Editing a minibinder against pyridoxamine 5'-phosphate oxidase

The starting design was a helical minibinder of 94 residues, which sat with its second and third helices against the target, a gammaproteobacterial pyridoxamine 5'-phosphate oxidase. Every structure and outcome here was computed, and none was measured.

Target sequence: MTITSSGPWPRREIDQFLSSSRIPIRLGCIGGDGFPRVVSVWFRYAEGAFYCASHKDSSLVRMLRDCDRVGFEVATNDPPYHGVRGQGVAEVSEEGGAETLRQLIDNYLGQTNEPLAQWLLSRSDEEVLIRIEVVRFFSWDYRQRMQSIA

Starting design: QPRLSAFARANMRARLRRLIERIARRNGPSSHAYLAALDSPDVDFEDIFAVIQSRFNMTDEELEELEELEAEFARQLAAANRDLFDDDDDDEDQ

Co-folded model of the target and the binder:
């Protein structure tokens, strides 16, 4: 099955943007009353899926176990605006959370903020893996329009 | 010229500390290390906002308070950027 996509970016450009991004993903999750809630998390992207880590007792995990349908966005907050939105299906796994958390710390913090990194790692045996398989991508890119106006 | 003033940063740190301390107490005493991480000179508030909801079980009230803090952070950044828009570029609508 092929992930559907729309917008100006071909699939390879979406994959490159997501694979190199340090922008947190914004997940739209269904809350307890059926209202959506937007949650920011770190991610790694590979082969049509996002990989996130979360503490097993977090509100995020509770929501995803109740409803596995998510919306998402990874996009710049500053001009020139560009990014990717979409929809996916989440799976929470009891294995792989600690390794994923370690990879995310390396990607987003590197060698900075060691107290945060050490705290995150100190509970790593309670970490779960969240895999979000992408169903649909939407891209947008205002970089060309904004440059030509200038 | 900084994105946030030293006063605004100190105020935001203090409010986040109080919220996280309350959440962490309910989530177990070993959770207090986030408070030390928040006080780190390397911390970026965006790092905190990006991870905190994946770390804790939070009540609806705590989630609302966190969202209000993030919105306040965003408003303060927008206000700093507005100082850069005193020249008329084009007409705005709405």
């Amino acid at each position: 099955m092929t992930i559907t996509s729309s917008g100006p970016w071909p699939r390879r450009e979406i994959d490159q943007f997501l694979s190199s991004s340090r922008i947190p993903i914004r997940l739209g999750c269904i809350g307890g009353d059926g209202f959506p809630r937007v949650v920011s998390v770190w991610f790694r992207y590979a082969e049509g899926a996002f990989y996130c880590a979360s503490h097993k007792d977090s509100s995020l995990v509770r929501m995803l176990r109740d409803c596995d349908r998510v919306g998402f966005e990874v996009a710049t907050n500053d001009p020139p605006y560009h990014g990717v939105r979409g929809q996916g299906v989440a799976e929470v796994s009891e294995e792989g959370g600690a390794e994923t958390l370690r990879q995310l710390i390396d990607n987003y913090l590197g060698q900075t903020n060691e107290p945060l990194a050490q705290w995150l790692l100190s509970r790593s045996d309670e970490e779960v893996l969240i895999r979000i398989e992408v169903v649909r991508f939407f891209s947008w890119d205002y970089r060309q329009r904004m440059q030509s106006i200038a | 010229q900084p994105r946030l003033s030293a006063f605004a940063r100190a105020n935001m740190r203090a409010r986040l500390r109080r919220l996280i301390e309350r959440i962490a107490r309910r989530n177990g005493p070993s959770s207090h290390a986030y408070l030390a991480a928040l006080d780190s000179p390397d911390v970026d508030f965006e790092d905190i906002f990006a991870v905190i909801q994946s770390r804790f079980n939070m009540t609806d009230e705590e989630l609302e308070e966190l969202e209000e803090l993030e919105a306040e952070f965003a408003r303060q950044l927008a206000a700093a950027n507005r100082d850069l828009f005193d020249d008329d570029d084009d007409d705005e609508d709405q």

The binder's second helix lay on target Pro115, Leu116 and Trp119. Its third crossed the target's strands near Trp42, the following loop hydrogen-bonded to target Ser59, and its fourth reached target Arg37.

The first candidate put glutamate in place of binder Ala33, glutamine in place of Arg55 and tyrosine in place of Asn81. Ala33 had touched target Trp119, Arg55 had formed a salt bridge with target Glu127, and Asn81 had no steady partner. By the model, this design was more likely to bind, and it became the best design so far. Gln55 packed against target Trp119 and Leu120 and hydrogen-bonded to Arg123 and Glu127, perhaps repaying the lost bridge, though no edit was tested alone.

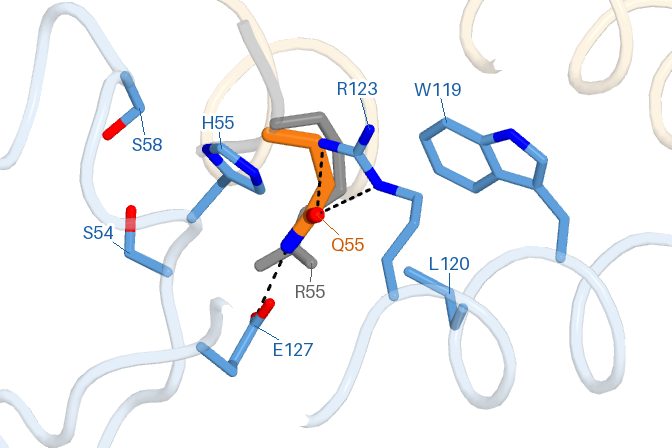
Glutamine (orange) in place of binder Arg55 (gray), with target residues including Trp119, Arg123 and Glu127 in blue. Dashes in these pictures mark polar contacts in a single prediction; the text counts only contacts that most of the models share.

Next came leucine in place of binder Ala36, serine in place of Asp42 and glycine in place of Ser54. The originals had met target Pro115 faintly, Thr112 and Asn113, and Val41, respectively. The candidate was far less likely to bind, by the model. Gly54 kept its backbone hydrogen bonds but lost its packing, and Ser42 only brushed target Asn113; either loss may have mattered.

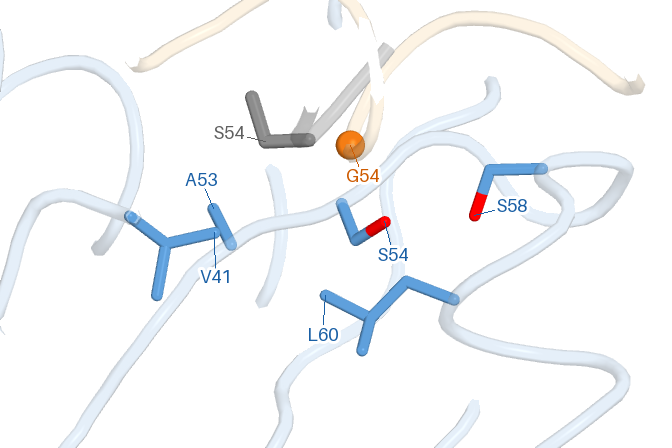
Glycine in place of binder Ser54, near target Val41, Ala53 and Ser54.

Another candidate put phenylalanine in place of binder Glu33, serine in place of Ala37, isoleucine in place of Leu63 and phenylalanine in place of Glu70. Only Ala37 had made firm contact, with target Asn113 and Leu116. The model judged binding far less likely. It could not place the binder reliably, so no contacts explained why.

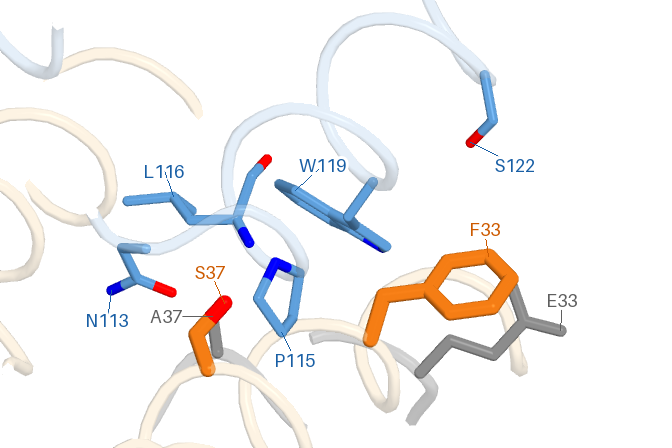
Serine in place of binder Ala37 and phenylalanine in place of Glu33, overlaid on the earlier pose near target Leu116 and Trp119.

Then came glutamate in place of binder Asp47, leucine in place of Ala50, glutamine in place of Asn57 and proline in place of Asp60. The first two had rested on target Trp42, Asn57 had bonded to target Ser59 and Arg62, and Asp60 had paired with target Arg37. Predicted binding became far less likely. Leu50 spread onto target Pro24 and Ser40, but Gln57 lost the hydrogen bonds and Pro60 the salt bridge, plausibly a poor trade.

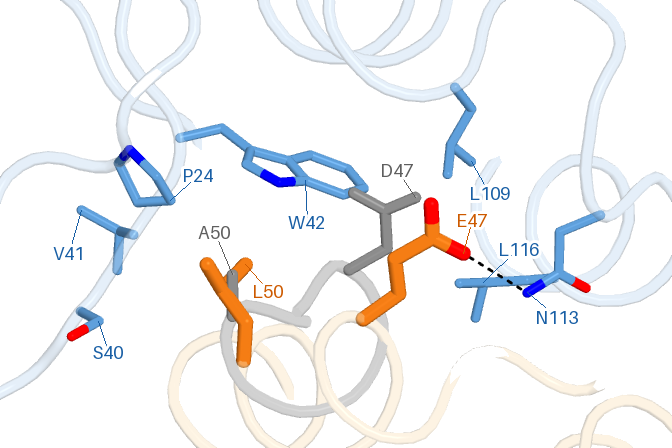
Glutamate in place of binder Asp47 and leucine in place of Ala50, near target Val41, Trp42 and Leu109.

Arginine in place of binder Glu70 changed a fourth-helix residue that had grazed target Ser40. The design was about as likely to bind, by the model, and the edit was dropped. Arg70 approached the similarly positive target Arg26, apparently at little cost.

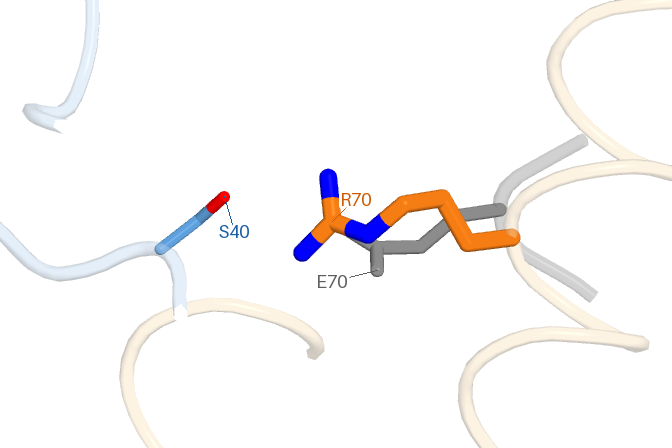
Arginine in place of binder Glu70, near target Ser40.

The next candidate carried glutamate in place of binder Phe56, proline in place of Glu67 and valine in place of Glu70. Phe56 had leaned on target Trp119, while the glutamates had skimmed target Val38 and Ser40. The model found it far less likely to bind and gave no trustworthy arrangement. Lost aromatic packing or a proline disrupting the fourth helix could have been responsible.

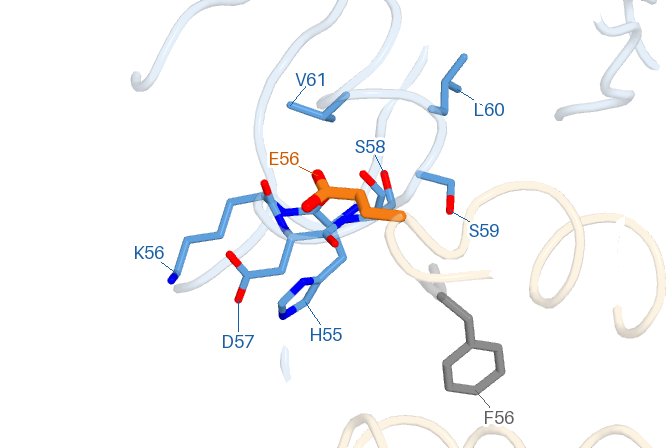
Glutamate in place of binder Phe56, overlaid on the earlier pose near target His55, Ser59 and Leu60.

Leucine in place of binder Tyr34 altered a second-helix contact with target Leu116 and Trp119. Binding was more likely, by the model, and the edit was carried forward. Leu34 still met target Trp119, and binder Val51 now reached it too, suggesting that the smaller hydrophobic side chain let both helices settle around the ring.

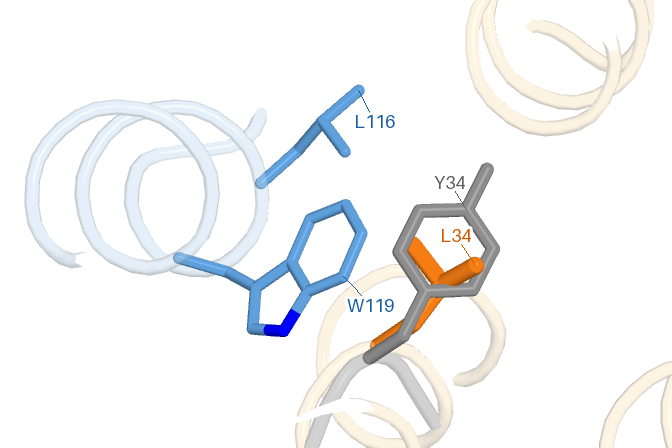
Leucine in place of binder Tyr34, beside target Leu116 and Trp119.

Onto that design went valine in place of binder Pro29, glycine in place of Ala37, threonine in place of Ser54 and aspartate in place of Glu64. Ala37 had touched target Pro115 and Leu116, and binder Ser54 target Val41; the others lacked steady partners. More likely to bind by the model, this became the best design so far. Val29 reached target Arg123, Gly37 kept a backbone bond to target Asn113, and Asp64 formed a salt bridge with target Arg37. Thr54, with its extra methyl group, packed against target Ser54 as well as Val41. Any of these edits may have contributed.

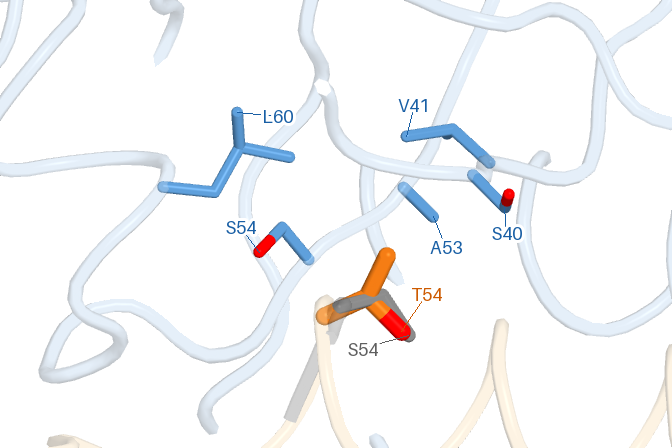
Threonine in place of binder Ser54, near target Val41, Ala53 and Ser54.

The following candidate had isoleucine in place of both binder Leu34 and Gly37, leucine in place of Ala36 and glutamate in place of Asp64. Their target partners had been Trp119, Asn113, Pro115 and Arg37, respectively. By the model, it was far less likely to bind. Ile37 gained packing but lost its backbone bond, and binder Val29 and Ser30 lost contacts, as though added bulk had shifted the second helix.

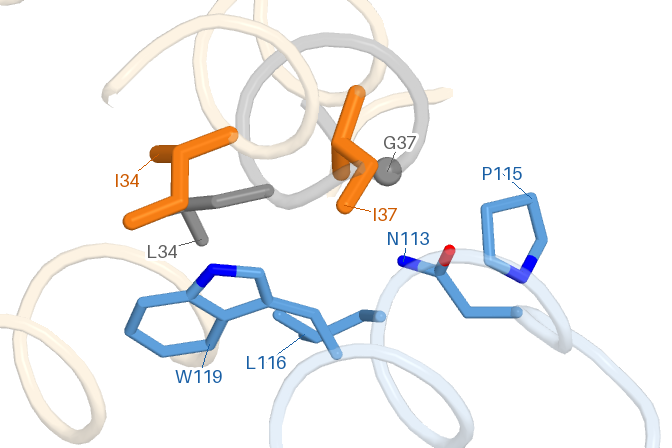
Isoleucine in place of binder Gly37 and Leu34, near target Asn113, Leu116 and Trp119.

Glutamate in place of binder Ala36 came with isoleucine in place of Leu63 and arginine in place of Glu70, positions that had touched target Pro115, Arg37 and, faintly, Ser40. The predicted likelihood of binding hardly moved, so the best design so far stood. Glu36 and Ile63 kept their packing, which suggested tolerant positions.

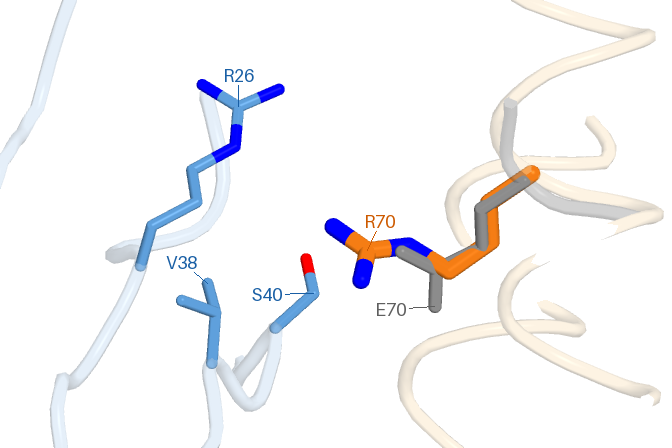
Arginine in place of binder Glu70, near target Arg26, Val38 and Ser40.

Next were histidine in place of binder Glu33, glutamine in place of Met58 and aspartate in place of Glu70. Glu33 had lain on target Trp119, Met58's backbone had bonded to target Ser59, and Glu70 had grazed target Ser40. This candidate was less likely to bind, by the model. Those contacts all persisted and so explained little, although binder Asp47 left target Leu109.

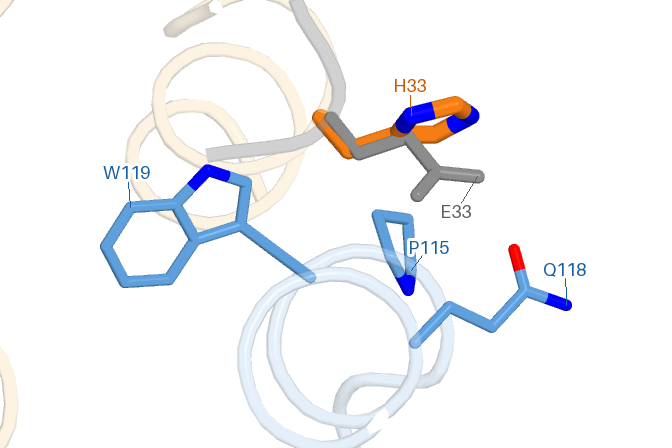
Histidine in place of binder Glu33, near target Pro115, Gln118 and Trp119.

Arginine in place of binder Thr54 changed the side chain nestled against target Val41 and Ser54. The model rated binding less likely. Arg54 kept the backbone bonds but exchanged target Val41 for Trp42, while binder Glu46 and Asp47 lost hydrogen bonds. The site probably suited a compact side chain over a long, charged one.

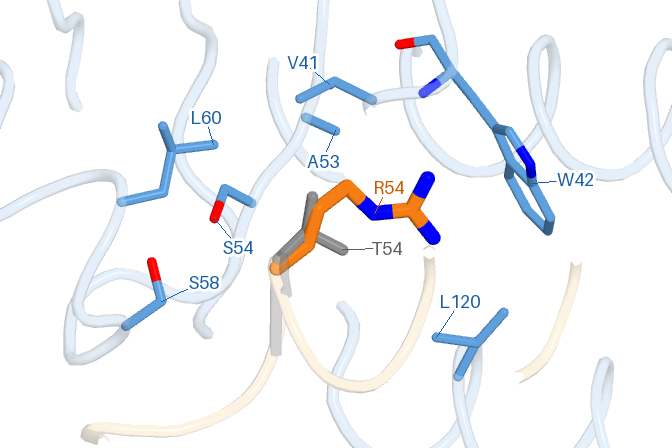
Arginine in place of binder Thr54, near target Val41, Trp42 and Ser54.

Another candidate combined tyrosine in place of binder Leu34, methionine in place of Gly37, glutamate in place of Val43 and glutamate in place of Asp64. Leu34 had met target Trp119, Gly37 and marginally Val43 target Asn113, and Asp64 target Arg37. Binding came out far less likely in the model. Tyr34 scarcely reached the target, Met37 lost the backbone bond, and Glu64 made no salt bridge. Crowding along the second helix was again a possible cause.

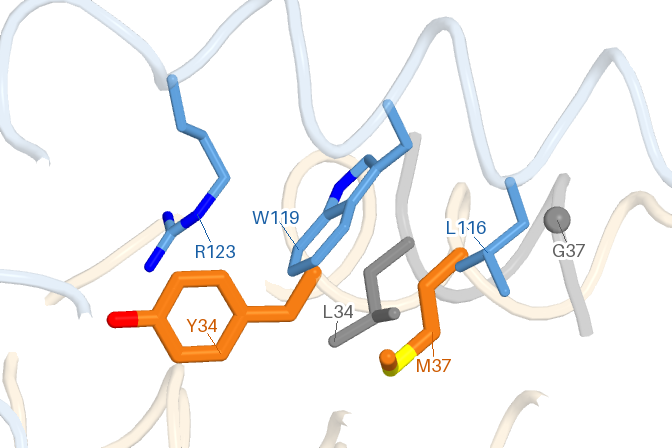
Methionine in place of binder Gly37 and tyrosine in place of Leu34, with the old binder overlaid on the new pose near target Leu116, Trp119 and Arg123.

Then came valine in place of binder Ala36, tyrosine in place of Ala50, histidine in place of Asn57 and lysine in place of Tyr81. These positions had touched target Pro115, Trp42, Arg62 lightly, and Asp78, respectively. The model found the candidate about equally likely to bind, and it was set aside. Tyr50 reached target Val41, His57 bonded to target Arg62, and Lys81 paired with target Asp78, but losses along the third helix may have cancelled these gains.

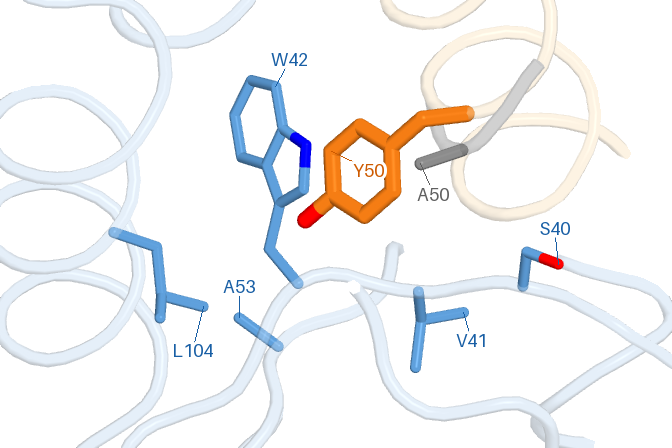
Tyrosine in place of binder Ala50, near target Val41 and Trp42.

Arginine in place of binder Leu34 was tried with alanine in place of Ile48 and glutamate in place of Tyr81. The originals had packed against target Trp119, Leu116 and Asp78, respectively. This design was far less likely to bind, by the model. Arg34 still touched target Trp119, but Ala48 lost contact and Glu81 faced the negative target Asp78. Lost packing and charge repulsion may both have contributed.

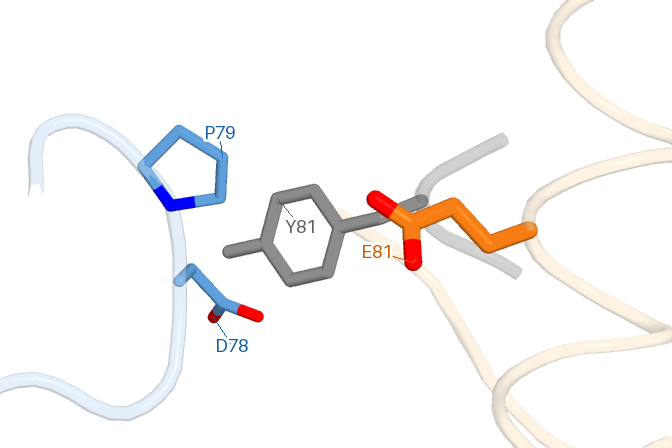
Glutamate in place of binder Tyr81, near target Asp78 and Pro79.

Serine in place of binder His32 changed a second-helix residue without a lasting target partner. Modelled binding was about as likely as before, and the edit was not kept. Ser32 had no steady partner either, presumably because it lay outside the interface.

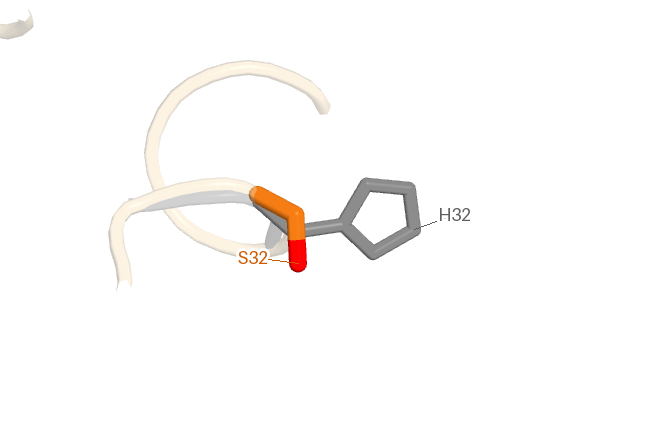
Serine in place of binder His32, with no target residue close enough to draw.

The best design overall carried Val29, Glu33, Leu34, Gly37, Thr54, Gln55, Asp64 and Tyr81. By the model, it was far more likely to bind than the start, and its interface was confidently predicted.

Final design: QPRLSAFARANMRARLRRLIERIARRNGVSSHELLAGLDSPDVDFEDIFAVIQTQFNMTDEELDELEELEAEFARQLAAAYRDLFDDDDDDEDQ

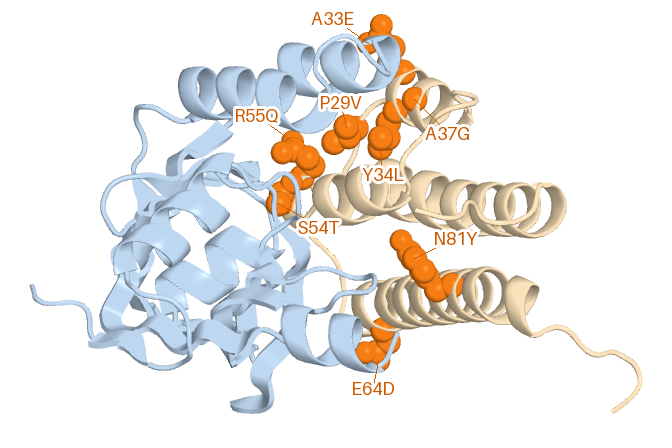
The final complex, with the target pale blue, the binder pale orange and side chains changed from the start as orange spheres.

The predictions favored hydrophobic packing around target Leu116 and Trp119, supplied by binder Leu34, Ile48, Val51 and Phe56. Leucine at binder position 34 was the only gain isolated by a single edit. With less certainty, they favored a binder with a tiny residue at 37, a compact threonine at 54 and a hydrogen-bonding glutamine at 55. Acidic binder residues at 60 and 64 complemented target Arg37, while binder positions 32 and 70 tolerated the single edits tried.

The predictions disfavored arginine at binder position 54. Combined edits also argued against giving the binder glycine there, bulk at 37, a shortened side chain at 48, proline in the fourth helix, or a negative charge at 56 or 81.